# Designing a nanobody against a bacterial patatin family protein

The target is a bacterial patatin family protein: MNKVGLVLEGGGMRGLYTGGVLDFFLDKGLLFQDIIGVSAGACNAVSYISRQRGRNFKVNTDYVGDKRYLSFEGMIKRGSIFGMDFLFEEIPDKLVPFDYETYYNSNMHLTIVVTNCETGEPEYLDGGHKSLVNRYLRASSSIPMFAPIVEIEGKKYLDGGTADSIPIQFSKERGNTKQIVVVTRNEGY

The starting nanobody, numbered sequentially, is: QVQLQESGGGLVQAGGSLRLSCTYSGQDLSNVAIGWFRQAPGKERETVATISGYNGRTQYADAVKGRFTISRDNAKDTVYLEMNSLKPEDTAVYYCASGYGTWRPKSFTNWGQGTQVTVSS

Structure prediction before any mutation:
Amino acid sequence: MNKVGLVLEGGGMRGLYTGGVLDFFLDKGLLFQDIIGVSAGACNAVSYISRQRGRNFKVNTDYVGDKRYLSFEGMIKRGSIFGMDFLFEEIPDKLVPFDYETYYNSNMHLTIVVTNCETGEPEYLDGGHKSLVNRYLRASSSIPMFAPIVEIEGKKYLDGGTADSIPIQFSKERGNTKQIVVVTRNEGY
Amino acid sequence: QVQLQESGGGLVQAGGSLRLSCTYSGQDLSNVAIGWFRQAPGKERETVATISGYNGRTQYADAVKGRFTISRDNAKDTVYLEMNSLKPEDTAVYYCASGYGTWRPKSFTNWGQGTQVTVSS
Repeated sequence: MNKVGLVLEGGGMRGLYTGGVLDFFLDKGLLFQDIIGVSAGACNAVSYISRQRGRNFKVNTDYVGDKRYLSFEGMIKRGSIFGMDFLFEEIPDKLVPFDYETYYNSNMHLTIVVTNCETGEPEYLDGGHKSLVNRYLRASSSIPMFAPIVEIEGKKYLDGGTADSIPIQFSKERGNTKQIVVVTRNEGY
Repeated sequence: QVQLQESGGGLVQAGGSLRLSCTYSGQDLSNVAIGWFRQAPGKERETVATISGYNGRTQYADAVKGRFTISRDNAKDTVYLEMNSLKPEDTAVYYCASGYGTWRPKSFTNWGQGTQVTVSS
């Protein structure tokens, strides 16, 4: 049988597109078991894996205009235009609750792509780590000049899109014979 | 400090079987990814099999799929690699490693010293 890798490009504010595609997959019962996500793609993947249809839309839209989410004031106070604590702690734990139990009990596996700051090479983090998944998502989404570098176990990471924005080769290396790639495009689509 | 120790390597005839063990200490690794890797002389270290930390999902290199099985026994702090239908091409030093990453050797942080597996034709 063919093994299919689902590859999710990042895209910053274009994450609404990927969230919509993943909600469509849920509506059709298309549950891919091997998922590789970068930046916003990885963030969208966790709601798909937890089967929380519509969660990506709420996360990406309900707090637009909230200065905890995105603000120039935040750049001055936090060193980051994006409110990374708000995005990766307050939202999933309180405001738009994330179903951690369904996520971790799923047959579906997420690989979260980051860039190693010292080597410039991509690294592939295990999204199955119960206590660190949100920190991995944060690292994968830490866009240079807009969010701070994230340190995990002595290694410094930033957004995975710098090193491997569409990780097709990684998907092939895991034995996936076919790839479904969700890309984010600026061509008016 | 996390320490990993491989055992079970040796010389075996083609078609034979071996079971490698990786015993770990110094930290609870039940939620951390563990993998088996191998390196033949003059070649880069390559992934053989990985097991995800939390959900236990396994992945295998194409070259070993159907012949090798990775498993984890958290009560014994041990990860196994059952190797069946061994081929001369499987000859290598086998390493176990743990870390927060998956699949690629560079994504793993703690490494054992390795155990030699030699498959004679």

All structures and outcomes here are computed predictions, untested by experiment.

## CDR3 and its neighbours

Trial 1 changes binder threonine 102 to leucine. Thr102 lies against target Thr111 and hydrogen-bonds to Arg174 and the Tyr124 backbone. The predicted interaction loses much strength against the reference, the best design so far, here the starting nanobody. No reliable pose emerges; the site may prefer a side chain branched near the backbone.

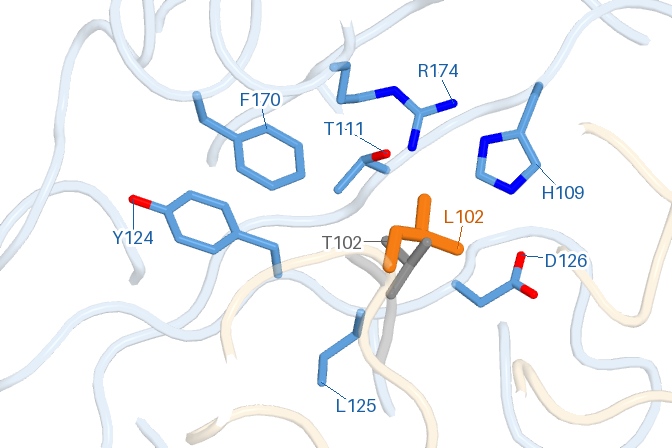
Threonine 102 (gray) to leucine (orange), with target Thr111, Tyr124 and Arg174 (blue). Only one of the repeated predictions is pictured each time, with dashes for its possible hydrogen bonds; the discussion ignores those that don't recur across predictions.

Trial 2 changes tryptophan 103 to aspartate, replacing a ring that rests on target Phe170, Glu173 and Arg174. In this binder, the change sharply reduces predicted binding. The pose is uncertain, but a small acid probably cannot cover this helical surface.

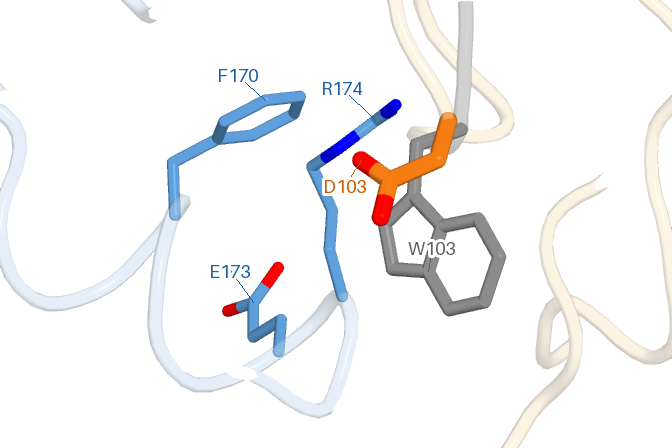
Tryptophan 103 to aspartate, overlaid on the reference pose beside target Phe170 and Arg174.

Trial 3 changes threonine 102 to arginine, beside target Thr111 and Tyr124, and threonine 109 to aspartate, where the binder grazes target Lys155. Modelled binding is greatly diminished, with no dependable pose. Arginine may be too long, though neither change is isolated.

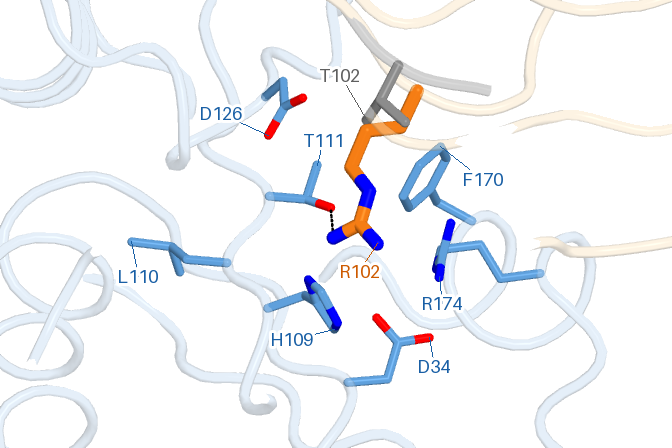
Threonine 102 to arginine, near target Thr111, Asp126 and Arg174.

Trial 4 changes glycine 53 to alanine, arginine 57 to lysine, tyrosine 100 to tryptophan and arginine 104 to glutamate. The originals touch target Asp126, His109, Leu132 and Glu173, respectively. With these in place, predicted engagement is far worse than the reference's. The pose is unresolved; turning the Glu173 salt bridge into a repulsion may contribute.

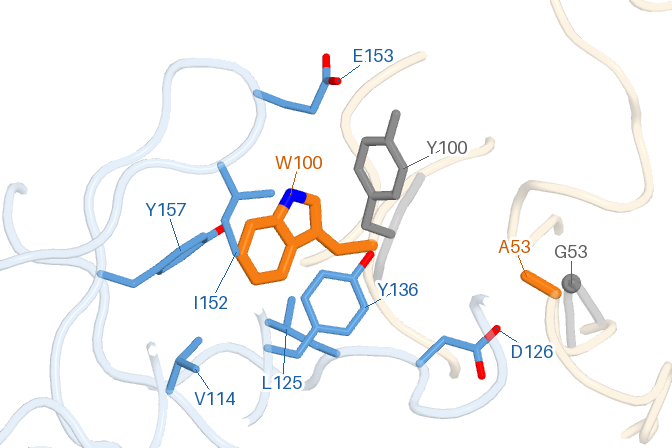
Tyrosine 100 to tryptophan and glycine 53 to alanine, overlaid on the reference pose near target Asp126 and Tyr136.

Trial 5 changes lysine 106 to leucine. Lys106 forms a salt bridge with target Glu121. The computed interaction loses much strength against the reference. The binder finds no convincing position, perhaps because leucine cannot pair with the acid.

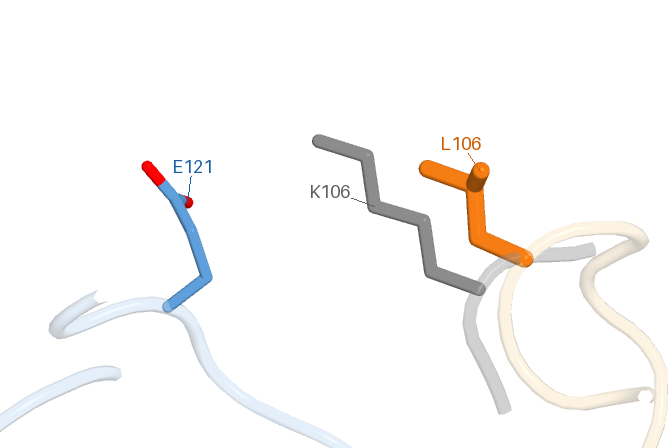
Lysine 106 to leucine, with target Glu121.

## The Asp126 region and the Phe170 helix

Trial 6 changes serine 52 to aspartate, replacing a hydroxyl bonded to target Asp126. The change reduces predicted binding. No trustworthy pose results, plausibly because neighbouring acids repel.

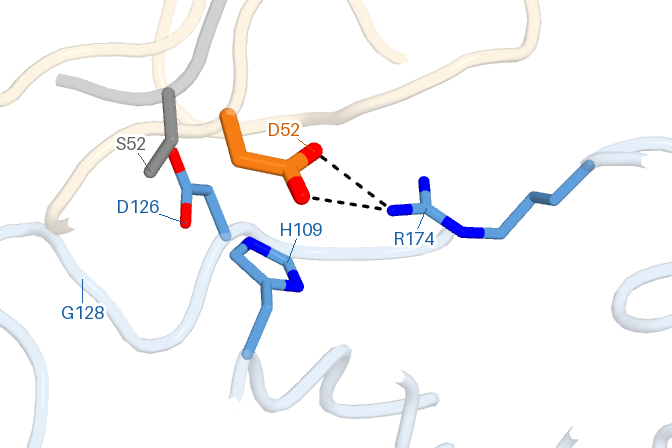
Serine 52 to aspartate, near target His109 and Asp126.

Trial 7 changes alanine 33 to tyrosine, tyrosine 54 to phenylalanine, arginine 57 to tyrosine and threonine 102 to serine. The originals meet target Asp126, Tyr104, His109 and Thr111, respectively. Expected binding is greatly diminished. Without a reliable pose, crowding by binder Tyr33 is only one possible cause.

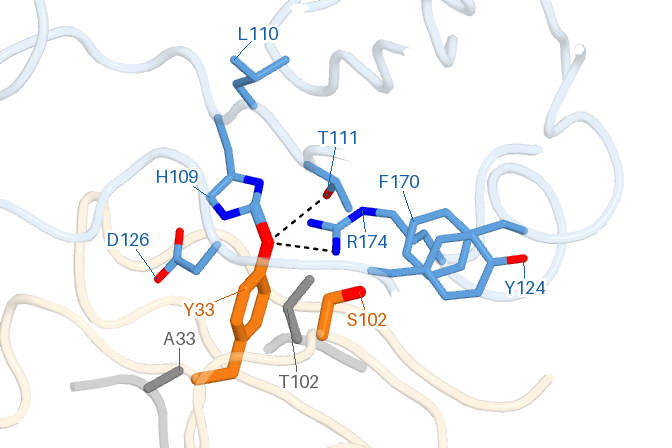
Threonine 102 to serine and alanine 33 to tyrosine, near target Thr111 and Asp126.

Trial 8 changes tryptophan 103 to phenylalanine. Trp103 covers target Phe170 and hydrogen-bonds to the Glu173 backbone. With phenylalanine in place, modelled engagement is worse than the reference's, and the pose is uncertain. Aromaticity alone seems insufficient: tryptophan also offers a larger surface and a hydrogen-bond donor.

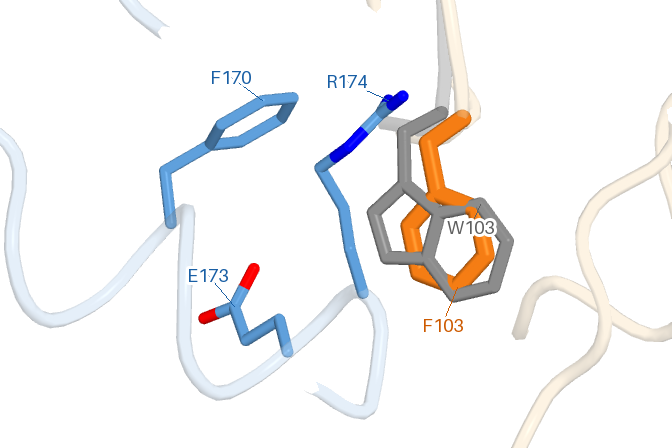
Tryptophan 103 to phenylalanine, with target Phe170, Glu173 and Arg174.

## Around target His109 and His129

Trial 9 changes asparagine 31 to aspartate and arginine 57 to threonine. Asn31 grazes target His129, while Arg57 contacts target Gln33, Asn107 and His109. The predicted interaction gains strength, and this variant becomes the reference. Asp31 lies against target His129 and Lys130 and bonds through its backbone to His129, while Thr57 touches target Asn107 and His109. Binder Asn55 gains bonds to the target's Tyr104 and Gly128 backbones. An acid may suit the nearby lysine, but either change could be responsible.

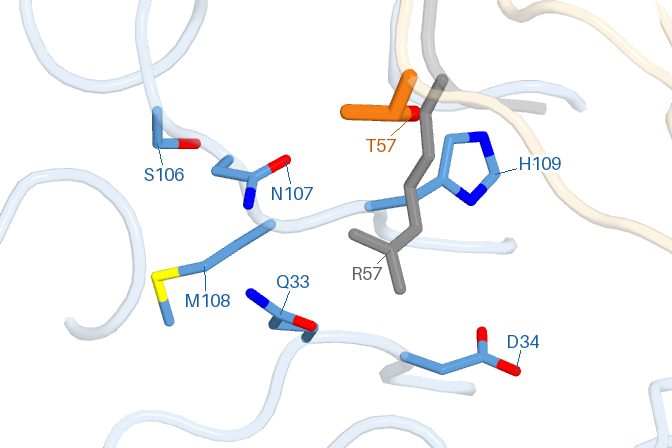
Arginine 57 to threonine, near target Gln33, Asn107 and His109.

Trial 10 changes glycine 53 to alanine. The Gly53 backbone bonds to target Asp126. This leaves predicted binding about the same, and the reference keeps glycine. Alanine retains the bond and touches target His129, while binder Asp31 gains bonds to target Lys130 and Ser131. A methyl group apparently fits, but added contacts need not add strength.

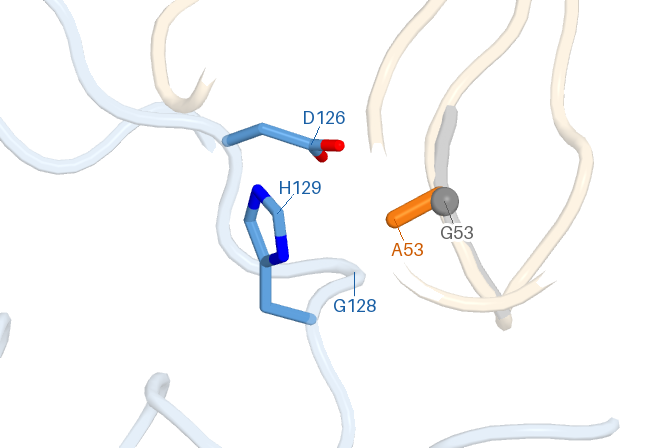
Glycine 53 to alanine, with target Asp126, Gly128 and His129.

Trial 11 changes tyrosine 100 to leucine. Tyr100 pairs backbones with target Asp126 and touches His129, Leu132 and Glu153. Computed binding is enhanced, and leucine joins the reference. It keeps these contacts except His129, while binder Asn55 gains a bond to the target's Met108 backbone. A smaller hydrophobic side chain may fit this patch more comfortably.

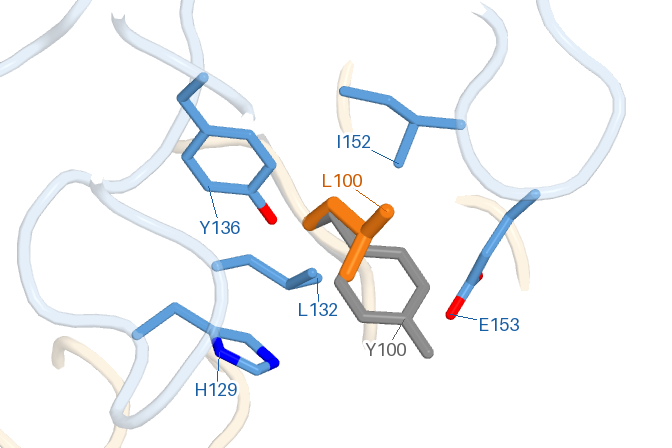
Tyrosine 100 to leucine, near target Leu132, Tyr136 and Glu153.

## The Tyr124 strand and flanking surfaces

Trial 12 changes tyrosine 54 to glycine, threonine 57 to phenylalanine, threonine 102 to isoleucine and serine 107 to aspartate. The originals respectively touch target Tyr104, His109, Thr111 and, lightly, Tyr124. With these in place, predicted engagement is better, and all four enter the reference.

Gly54 keeps only the backbone bond to target Gly128, and Phe57 spreads over target Gln33, Asn107, Met108 and His109. Ile102 meets target His109, Thr111 and Asp126 while still pairing with Tyr124, perhaps because it branches like threonine. Asp107 bonds to the target's Tyr124 backbone despite the like charge of Glu123 nearby. No single change can be credited.

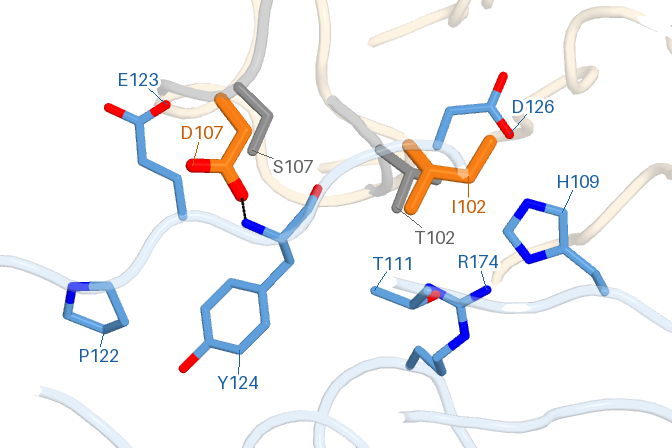
Threonine 102 to isoleucine and serine 107 to aspartate, near target Thr111, Glu123 and Tyr124.

Trial 13 changes aspartate 31 to phenylalanine, glycine 53 to arginine, glycine 101 to asparagine and isoleucine 102 to arginine. Asp31 bonds to the target's His129–Ser131 loop; the others adjoin its Tyr124–Asp126 strand. The modelled interaction loses much strength against the reference. No credible pose remains, possibly because the added bulk obstructs backbone pairing.

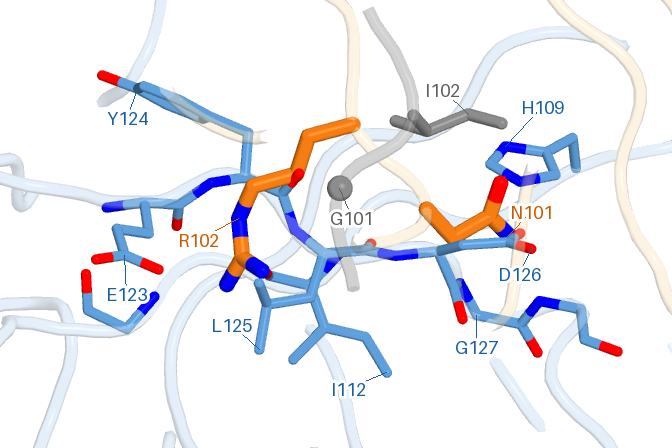
Isoleucine 102 to arginine and glycine 101 to asparagine, overlaid on the reference pose near target Tyr124 and Asp126.

Trial 14 changes phenylalanine 57 to valine, removing the ring over target Gln33 and Asn107–His109. This hardly alters predicted binding, and the reference stands. Valine still touches target Asn107 and His109, which may suffice, although binder Ser52 and Gln59 lose their bonds to target Asp126 and Asp34.

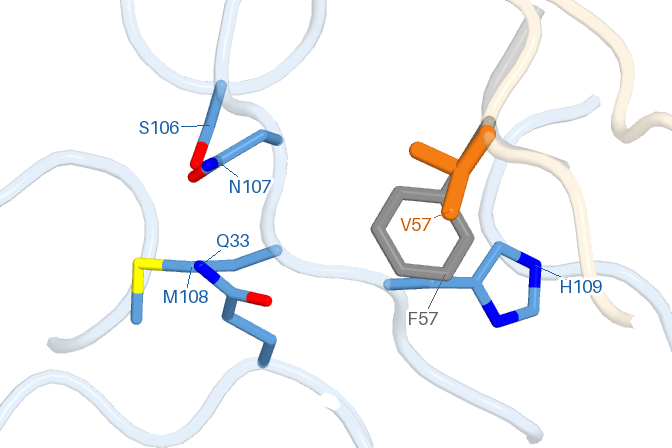
Phenylalanine 57 to valine, near target Asn107 and His109.

Trial 15 changes glycine 53 to valine, asparagine 55 to arginine, leucine 100 to valine and threonine 109 to arginine. The originals respectively contact target Asp126, Ser106, Tyr136 and, faintly, Lys155. Expected binding is greatly diminished. Arg109 forms a salt bridge with target Glu123 but approaches positive Lys155. Binder Gly54 and Ile102 lose their backbone bonds to target Gly128 and Tyr124, which may outweigh the new contacts.

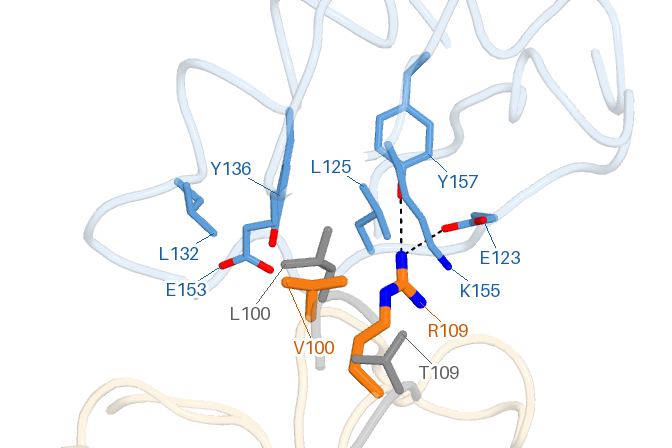
Leucine 100 to valine and threonine 109 to arginine, near target Glu123, Tyr136 and Lys155.

## CDR1 and CDR2 around target Asp126

Trial 16 changes aspartate 31 to arginine, serine 52 to aspartate, phenylalanine 57 to leucine and aspartate 107 to tyrosine. The originals contact target His129, Asp126, His109 and Tyr124, respectively. With these in place, computed engagement is far worse than the reference's. The binder sits differently: Arg31 pairs with target Asp126, while Asp52 and Leu57 lack stable contacts. The rearranged charges may drive this shift.

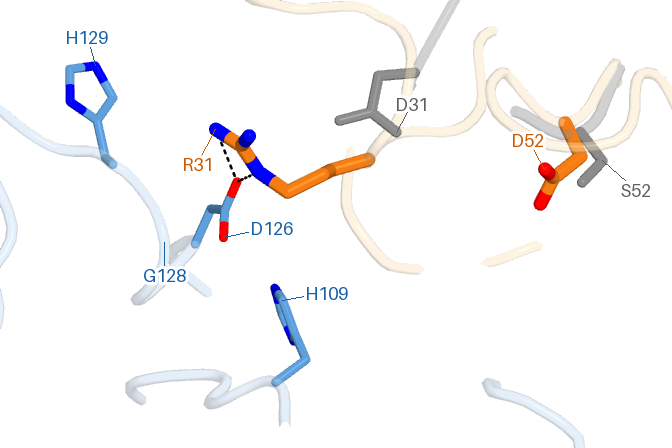
Aspartate 31 to arginine and serine 52 to aspartate near target Asp126 and His129, with the reference overlaid on the new pose.

Trial 17 changes glycine 53 to tyrosine and tryptophan 103 to aspartate. Gly53 bonds to target Asp126, and Trp103 covers target Phe170 and Arg174. The predicted interaction loses much strength against the reference. Asp103 gains a salt bridge with target Arg174, but Tyr53 lacks the Asp126 bond and binder Asp31 loses contacts with target His129 and Lys130. Both changes plausibly contribute.

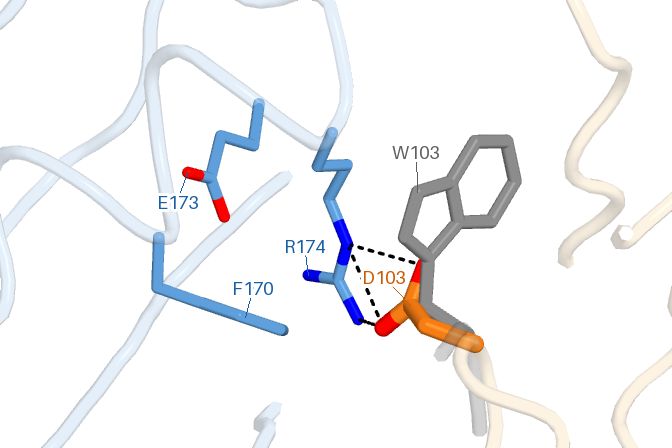
Tryptophan 103 to aspartate, with target Phe170, Glu173 and Arg174.

Trial 18 changes alanine 33 to asparagine, replacing a methyl group against target Asp126. This sharply reduces modelled binding. Asn33 hydrogen-bonds to Asp126, but binder Asp31 loses bonds to target His129 and Lys130, suggesting that the larger residue disturbs CDR1.

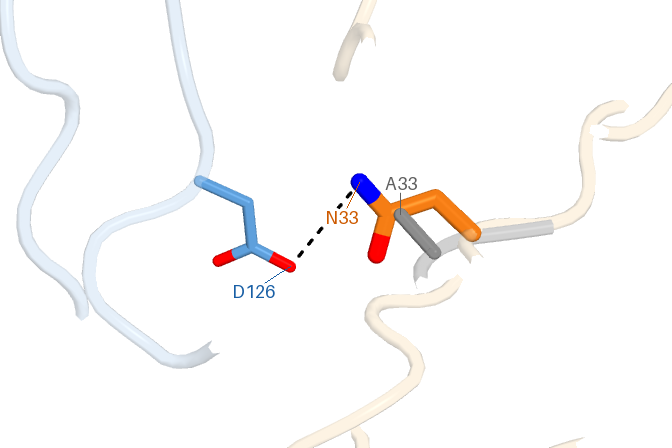
Alanine 33 to asparagine, with target Asp126.

## The whole interface

The best design comes from trial 12 and is predicted to bind far better than the start, with a confidently modelled interface: QVQLQESGGGLVQAGGSLRLSCTYSGQDLSDVAIGWFRQAPGKERETVATISGGNGFTQYADAVKGRFTISRDNAKDTVYLEMNSLKPEDTAVYYCASGLGIWRPKDFTNWGQGTQVTVSS

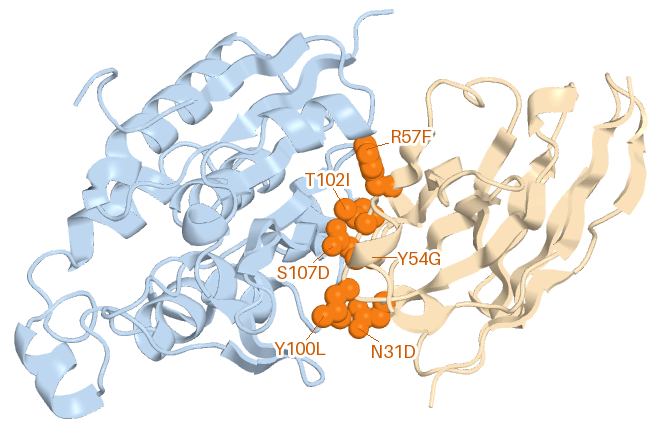
The final complex, with target pale blue, binder pale orange and altered side chains as orange spheres.

The predictions favor backbone bonds from binder positions 53, 54, 100 and 102 to target Tyr124, Asp126 and Gly128. Around these bonds, they prefer small binder residues: Ala33, Ser52 and glycine or alanine at 53. Leucine suits position 100, and threonine or isoleucine, both branched near the backbone, appear to suit 102.

Further out, the models favor binder Trp103 and Arg104 against target Phe170, and Asp31 beside the target's His129 loop. Position 57 accepts phenylalanine or valine. Binder Asp31, Gly54, Ile102 and Asp107 are supported only in combinations, and Lys106 seems worth keeping although its salt bridge is absent from the final model.

The predictions argue against an acid at 52, leucine or arginine at 102, a smaller residue at 103, and bulky side chains at 33 or 53.